A phenylalanine on a helix of the addiction module antidote protein, a HigA family member from Pseudomonadota, marked the site studied here. The starting nanobody (VHH) rested two CDR1 side chains against its ring. Every structure and every change in binding described below came from prediction, with nothing measured. Residues are numbered sequentially along each chain rather than by an antibody scheme.

Target sequence: MAILREALNGMNFDDVALAGELPPVTPGEVLREEFLAPLHMSARALARDINVPPNRITDILNGDRGITAQTALKLAGRFGTSALFWMNLQVAYDLAMAEHEITHAA

Starting nanobody: QVQLQESGGGLVQAGGSLRLSCAKSGRGPHFLAKGWFRQAPGKEREFVAAISLITPSTNYADSVKGRFTILRDKGMNTAYLQMNSLEPEDTAVYYCAANDDNSLRAEDFDFWGQGTQVTVSS

The two are predicted to dock like this:
């Protein structure tokens, strides 16, 4: 669907974007922005709290590692989410990236 | 306590525009998708539009394609519905809804706001 910029009259563009203008959100971005930042929690502190190597967390935050089921269970316990929240987030991201690669690999 | 809070409703002349907002207030469940539904007097609640908070995906009912645009903020907190070229048949209570599984299907929304009235006069 084509979107006319004038149809967005009165919107604050600093905080609002059209769906097609935003890249898929990585699981690491969600972890950083929605959990660690509001709680003022470091990656090292999280790693300690859930008993994983610190580089497990920093690799997830940097987009270099996905969230596995075991990590999802630990994050759920620490943050009070379901484990399925983290798995759904990872799956949505993986599918979005795969669709983009297939569509634009030519 | 988590609540979905709609705002931006009101009275508008046919052909006019309104923008609805749906914000998450409080701490609690995190959502991966948000949507808009509407219910006119004496009619069933119907799907309007949905947007993923984490991917570029959107879904629109055929009746609003080209007139309504669903948008979101970059921080996963607020969804918007820009409604242009409004017609009297768009008169309804508009509800925000959300889920945590990133589905954009109408039947997969589990959290609901209280609604905001939109009235389009001829």
């Amino acid at each position: 669907m084509a979107i006319l910029r004038e149809a967005l009259n009165g919107m604050n563009f600093d905080d609002v974007a059209l769906a097609g203008e935003l890249p898929p959100v990585t699981p690491g971005e969600v972890l950083r922005e929605e959990f660690l930042a509001p709680l003022h929690m470091s990656a090292r502190a999280l790693a300690r709290d859930i008993n994983v190597p610190p580089n497990r967390i920093t690799d997830i935050l940097n987009g270099d590692r996905g969230i596995t089921a075991q990590t999802a269970l630990k994050l759920a316990g620490r943050f009070g989410t379901s484990a399925l929240f983290w798995m759904n987030l990872q799956v949505a991201y993986d599918l979005a990236m795969a669709e983009h690669e297939i569509t634009h690999a030519a | 306590q988590v609540q979905l809070q709609e705002s931006g409703g009101g009275l508008v002349q046919a052909g006019g525009s309104l923008r609805l907002s749906c914000a998450k207030s409080g701490r609690g469940p995190h959502f991966l998708a948000k949507g808009w539904f509407r219910q006119a007097p004496g009619k069933e609640r119907e799907f309007v539009a949905a947007i993923s908070l984490i991917t570029p995906s959107t879904n629109y009912a055929d009746s609003v394609k080209g007139r309504f645009t669903i948008l979101r903020d970059k921080g996963m907190n607020t969804a918007y519905l820009q409604m242009n070229s409004l017609e009297p048949e768009d008169t309804a209570v508009y509800y925000c809804a959300a889920n945590d599984d990133n589905s954009l299907r109408a039947e997969d929304f589990d959290f609901w706001g209280q609604g905001t009235q939109v009235t389009v006069s001829s």

That phenylalanine was target Phe85, and its binder partners were His30 and Leu32. CDR2 lay against target Ala19, Pro24, Val25, Leu89 and Ala92, CDR3 reached target Asn88, and the framework ran along the target's N-terminal stretch. Each round mutated the parent, meaning the best design so far, and mutations were carried forward only when predicted binding improved.

With Leu32→Met in round 1, predicted binding came out weaker than for the parent. The leucine had packed against target Phe85 and Asn88, and the variant could not be placed reliably on the target. Methionine is also hydrophobic but is unbranched and more flexible, so leucine's shape may have mattered.

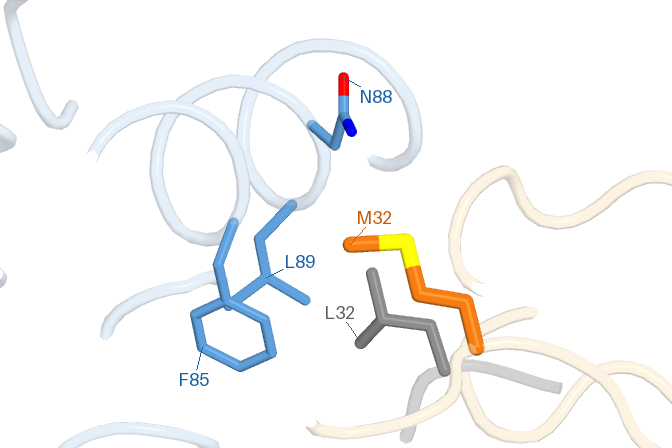
Leu32→Met beside target Phe85, Asn88 and Leu89, with the old side chain gray, the new one orange and target residues blue. Dashes in these pictures mark polar contacts in a single prediction; the text counts only contacts that most of the models share.

Per the model, Thr55→Met in round 2 probably did not alter affinity. Threonine at this CDR2 position had met only target Ala92, while methionine also reached Pro24 and Ala96. However, binder Ile54 lost its contact with Ala92, and binder Lys74 and Asp100 lost hydrogen bonds to target Asp15 and Asn88, respectively. Gains and losses plausibly cancelled, and the parent was kept.

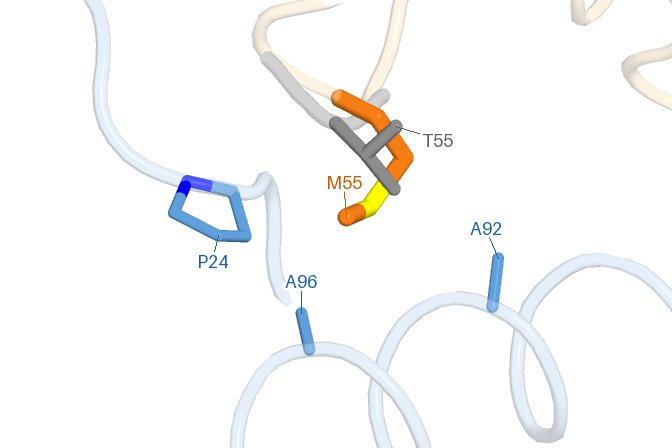
Thr55→Met with target Pro24, Ala92 and Ala96.

Adding Ile51→Leu, Ile54→Met and Pro56→Ala in round 3 was expected to weaken binding. In the parent's CDR2, Ile51 lay against target Ala19 and Pro56 against Pro24, while Ile54 formed a backbone hydrogen bond with target Val25 and packed among Val25, Leu89 and Ala92. All three replacements allow more conformational freedom, but with no dependable structure for the variant, none could be singled out.

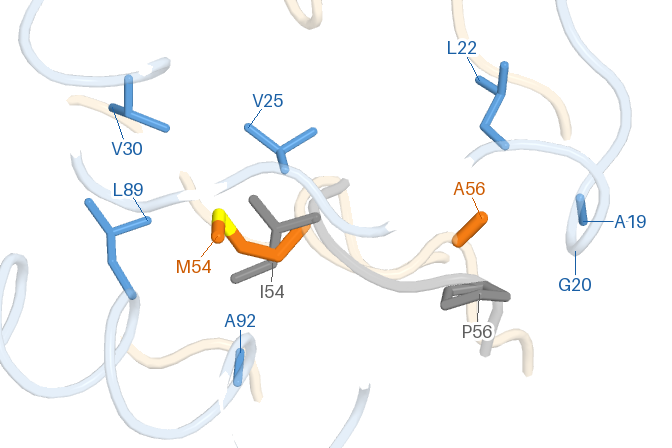
Ile54→Met and Pro56→Ala near target Ala19, Val25, Leu89 and Ala92.

Once Ile54→Phe, Thr55→Ala and Thr58→Ile were in the sequence in round 4, predicted affinity was lower. The variant's placement was uncertain. A ring may have crowded the space between target Val25 and Leu89, or alanine may have offered too little to target Ala92. Binder Thr58, further along CDR2, had only grazed target Ala19.

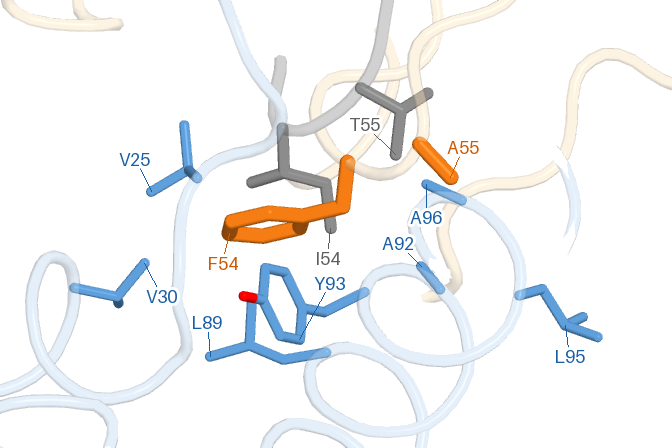
Ile54→Phe and Thr55→Ala, laid onto the parent's pose, near target Val25, Leu89 and Ala92.

With Leu32→Asn in round 5, modelled binding came out weaker, and no clear binding mode emerged. Asparagine resembles leucine in outline but presents a polar amide to target Phe85. Taken with round 1, this suggested that the position needed both leucine's shape and its nonpolar surface.

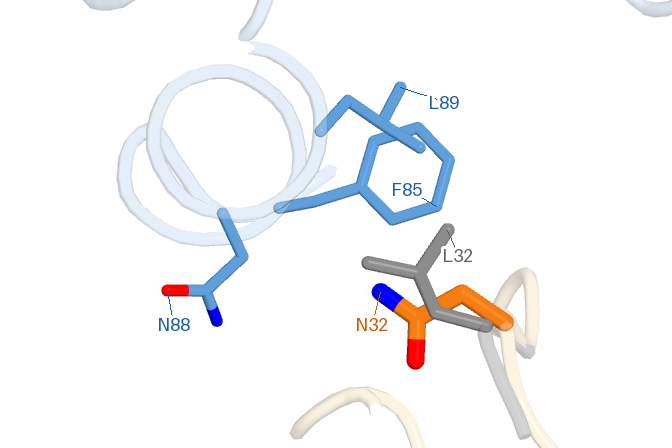
Leu32→Asn with target Phe85, Asn88 and Leu89.

According to the model, His30→Phe, Pro56→Gly and Arg105→Gly in round 6 probably lowered affinity. Binder His30 had packed against target Phe35 and Phe85, whereas Arg105 in CDR3 had no consistent contact. Phenylalanine seems a reasonable partner for two aromatic rings, but the complex was poorly defined, and its effect could not be separated from that of two new glycines.

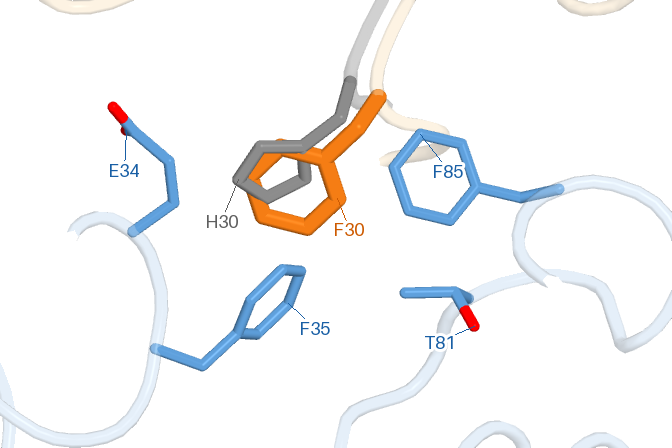
His30→Phe with target Glu34, Phe35, Thr81 and Phe85.

Introducing Pro56→Gly alone in round 7 was predicted to weaken binding. No trustworthy complex resulted. Glycine removes the ring that had rested on target Pro24 and frees the backbone, so lost packing and a looser CDR2 were both likely causes. This mutation might also have accounted for the loss in round 6.

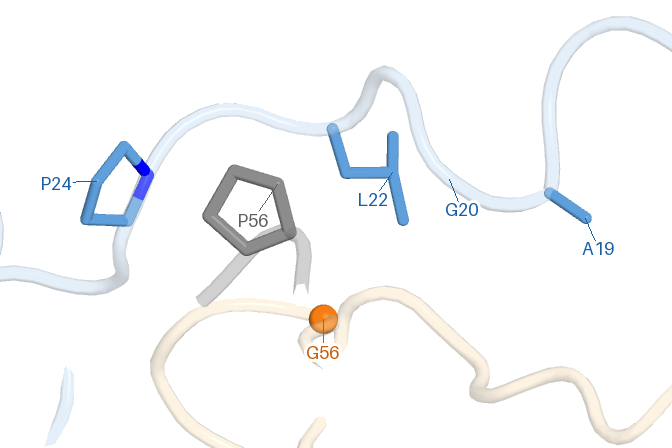
Pro56→Gly near target Ala19, Gly20, Leu22 and Pro24.

Once Arg27→Phe, Leu53→Thr and Ile54→Leu were in place in round 8, computed affinity was lower. Binder Arg27 in CDR1 had made no lasting contact, and Leu53 in CDR2 had only brushed target Val25. Ile54 was the one firmly engaged residue, and leucine shifts its branch point away from the backbone. That made it a suspect, although the new contacts could not be established.

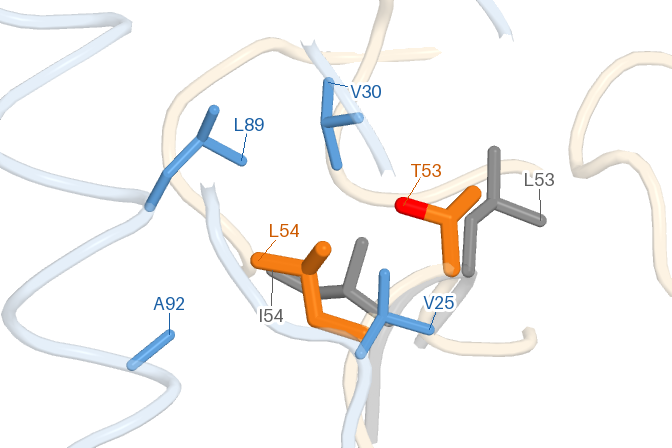
Ile54→Leu and Leu53→Thr near target Val25, Val30, Leu89 and Ala92.

With Ile51→Asn in round 9, predicted binding came out about equal to the parent's, which was retained. The isoleucine's contact with target Ala19 may have contributed little. Since the variant had no reliable placement, the contacts could not explain why a polar residue was tolerated.

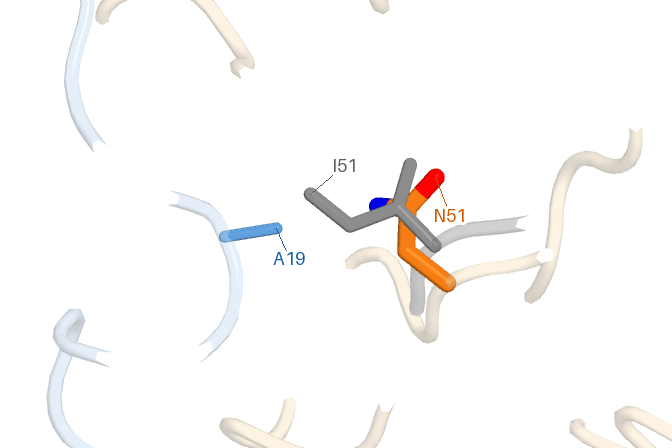
Ile51→Asn beside target Ala19.

Per the model, Ile54→Glu in round 10 probably reduced affinity. The variant found no well-defined position on the target. Target Val25, Leu89 and Ala92 offer no side chain that could pair with a carboxylate, so burying a charge among them was presumably costly.

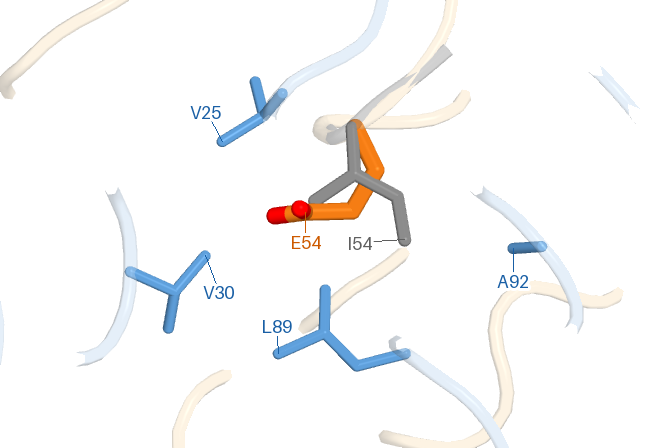
Ile54→Glu, laid onto the parent's pose, with target Val25, Val30, Leu89 and Ala92.

Adding His30→Phe and Leu32→Phe in round 11 was expected to make binding weaker. Both binder residues had shared target Phe85, and two phenyl rings may have been too much there, though the complex was too uncertain to show it. Both earlier replacements of Leu32 had lowered predicted binding, so the loss need not have come from position 30.

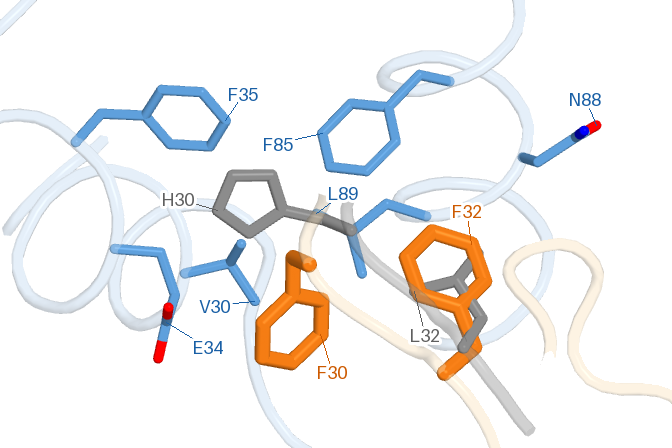
His30→Phe and Leu32→Phe near target Phe35, Phe85, Asn88 and Leu89.

Once Thr55→Val was in the sequence in round 12, predicted affinity was higher, and this variant became the parent. Valine keeps threonine's branched shape but replaces the hydroxyl with a methyl group. It held the contact with target Ala92 and added Ala96, without the losses elsewhere that accompanied methionine. A compact nonpolar side chain appeared to suit these two alanines on one helical face.

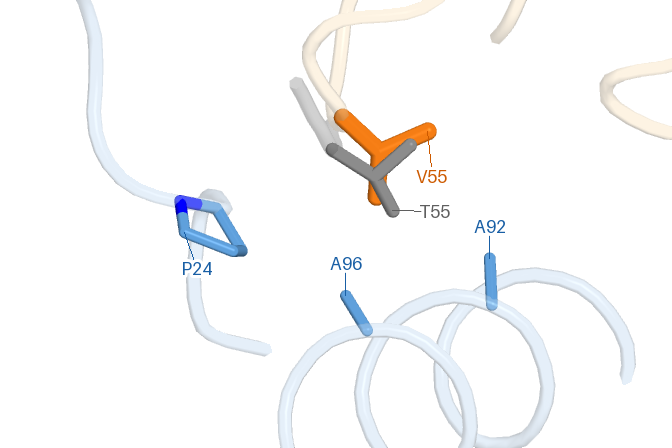
Thr55→Val with target Pro24, Ala92 and Ala96.

With Asp100→His in round 13, modelled binding came out weaker. In the current parent this CDR3 aspartate lightly touched target Ser82, Phe85 and Asn88, and histidine merely skimmed the latter two. Binder His30 gained a hydrogen bond to target Glu34 but stopped packing against Phe85, and binder Leu32 lost Asn88. The larger side chain seemed to have disturbed the neighboring CDR1 contacts.

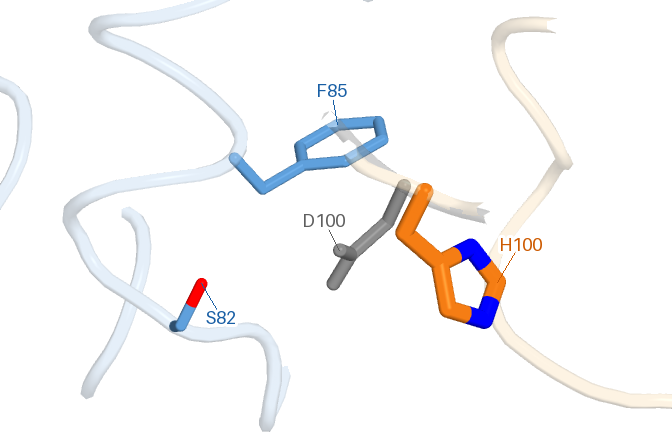
Asp100→His near target Ser82 and Phe85.

In the model, Ile54→Leu, Thr58→Phe and Asp101→Glu in round 14 lowered affinity sharply. Binder Thr58 had no stable contact in this parent, and Asp101 in CDR3 only grazed target Asn88. Leucine again displaced the well-packed Ile54, but without a credible structure or a single mutant, the size of the drop went unexplained.

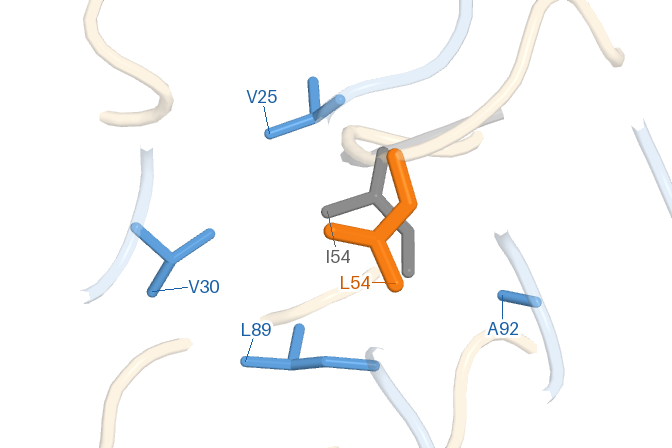
Ile54→Leu with target Val25, Val30, Leu89 and Ala92.

Adding Leu53→Phe in round 15 was predicted to weaken binding. The leucine had made only glancing contact with target Val25, and the variant could not be positioned with confidence. Direct contacts did not explain the result, although Leu53 may have helped to shape the loop carrying Ile54.

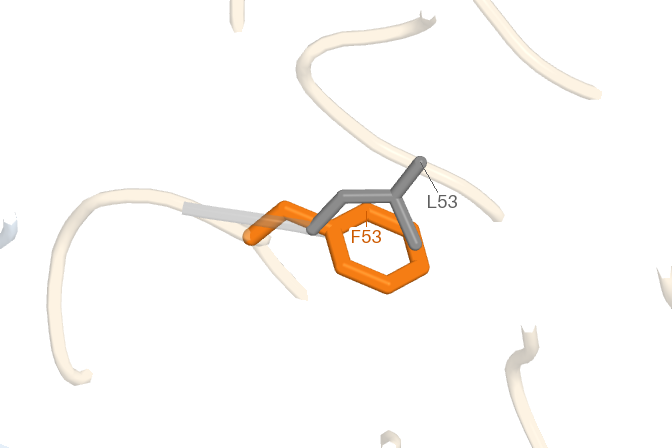
Leu53→Phe, with no target residue close enough to be drawn.

Once His30→Trp and Ile54→Val were in place in round 16, computed affinity was higher, and both were carried forward. Tryptophan gave up histidine's hydrogen bond to the backbone of target Glu34, but kept Phe35 and Phe85 and reached Thr81. Valine retained the backbone bond to target Val25 and the packing against Val25 and Leu89, losing Ala92. Binder Met76, in the framework, gained a backbone hydrogen bond to Glu34. The broader ring may have covered the aromatic patch better while valine preserved branching next to the backbone, but neither was tested alone.

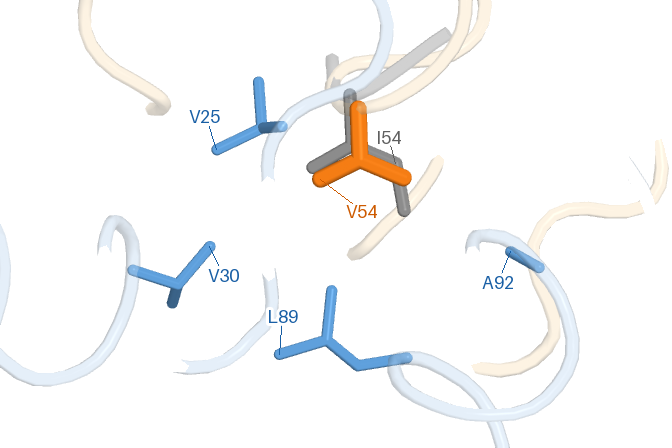
Ile54→Val with target Val25, Val30, Leu89 and Ala92.

With Arg27→Glu, Trp30→Glu and Asp100→Leu in round 17, predicted binding came out far weaker. Binder Arg27 had been at the fringe of target Leu39, and the backbone of Asp100 had bonded to target Asn88. Replacing the tryptophan with a charge beside target Phe35 and Phe85, near the acidic Glu34, was the likeliest cause, though no firm structure confirmed it.

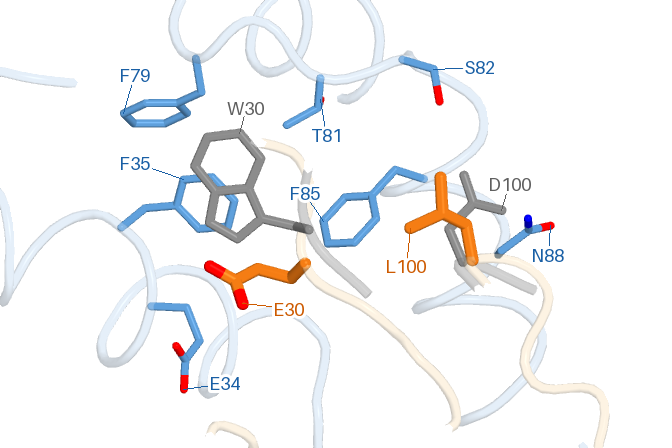
Trp30→Glu and Asp100→Leu near target Glu34, Phe35, Phe85 and Asn88.

Per the model, Asp101→Leu in round 18 probably boosted affinity, and it entered the parent. Old and new side chains alike made only marginal contact with target Asn88, so the contacts did not explain the gain. Removing a charge at the rim of the interface was one possible benefit.

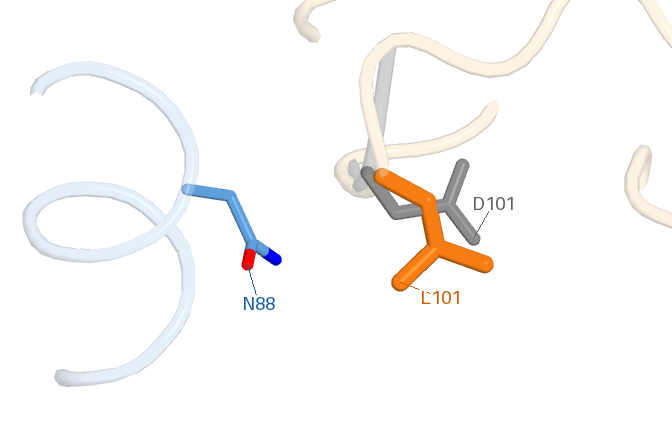
Asp101→Leu beside target Asn88.

Adding Lys34→Met, Ser57→Gly and Thr58→Glu in round 19 was expected to tighten binding, and all three were kept. Binder position 34, in CDR1, made no regular contact before or after. Ser57 and Thr58 had just brushed target Ala19. Gly57 now also brushed Gly20, while Glu58 packed against Ala19 and hydrogen-bonded to the backbones of Ala19 and Gly20. Binder Val55, Pro56 and Leu71 gained contacts with target Pro24, Gly20 and Ala17, respectively. The longer polar side chain, perhaps helped by glycine's flexibility, may have drawn CDR2 closer, but individual contributions were not resolved.

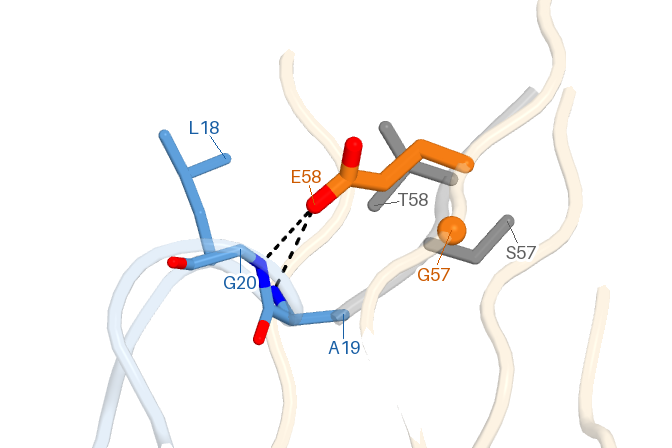
Thr58→Glu and Ser57→Gly with target Leu18, Ala19 and Gly20.

This variant was the best design overall, carrying His30→Trp, Lys34→Met, Ile54→Val, Thr55→Val, Ser57→Gly, Thr58→Glu and Asp101→Leu. Its predicted binding was far stronger than that of the starting nanobody, although its interface was modelled with only moderate confidence.

Final nanobody: QVQLQESGGGLVQAGGSLRLSCAKSGRGPWFLAMGWFRQAPGKEREFVAAISLVVPGENYADSVKGRFTILRDKGMNTAYLQMNSLEPEDTAVYYCAANDLNSLRAEDFDFWGQGTQVTVSS

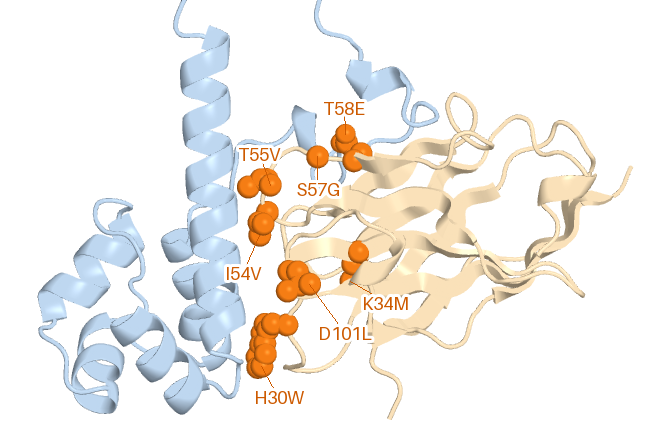
The final complex, with the target pale blue, the binder pale orange and side chains that differ from the start shown as orange spheres.

The predictions favored a binder that covered two nonpolar patches and hydrogen-bonded to the target's backbone. Against target Phe35 and Phe85, the best combination was tryptophan at binder position 30 with leucine at 32. Along target Pro24, Val25, Leu89, Ala92 and Ala96, it was compact, β-branched hydrophobic residues at 54 and 55, followed by proline at 56. Glutamate at 58, alongside glycine at 57, reached the backbone of target Ala19 and Gly20. The unmutated framework residues Leu71, Arg72, Lys74, Met76 and Tyr80 supplied further contacts, chiefly along target residues 14 to 18. The predictions also favored keeping Leu53 and Asp100, and leucine over aspartate at 101. They argued against replacing Leu32, putting glycine at 56 or placing a charge at 54 and, less directly because other mutations came along, against a charge at 30 or leucine, methionine or phenylalanine at 54.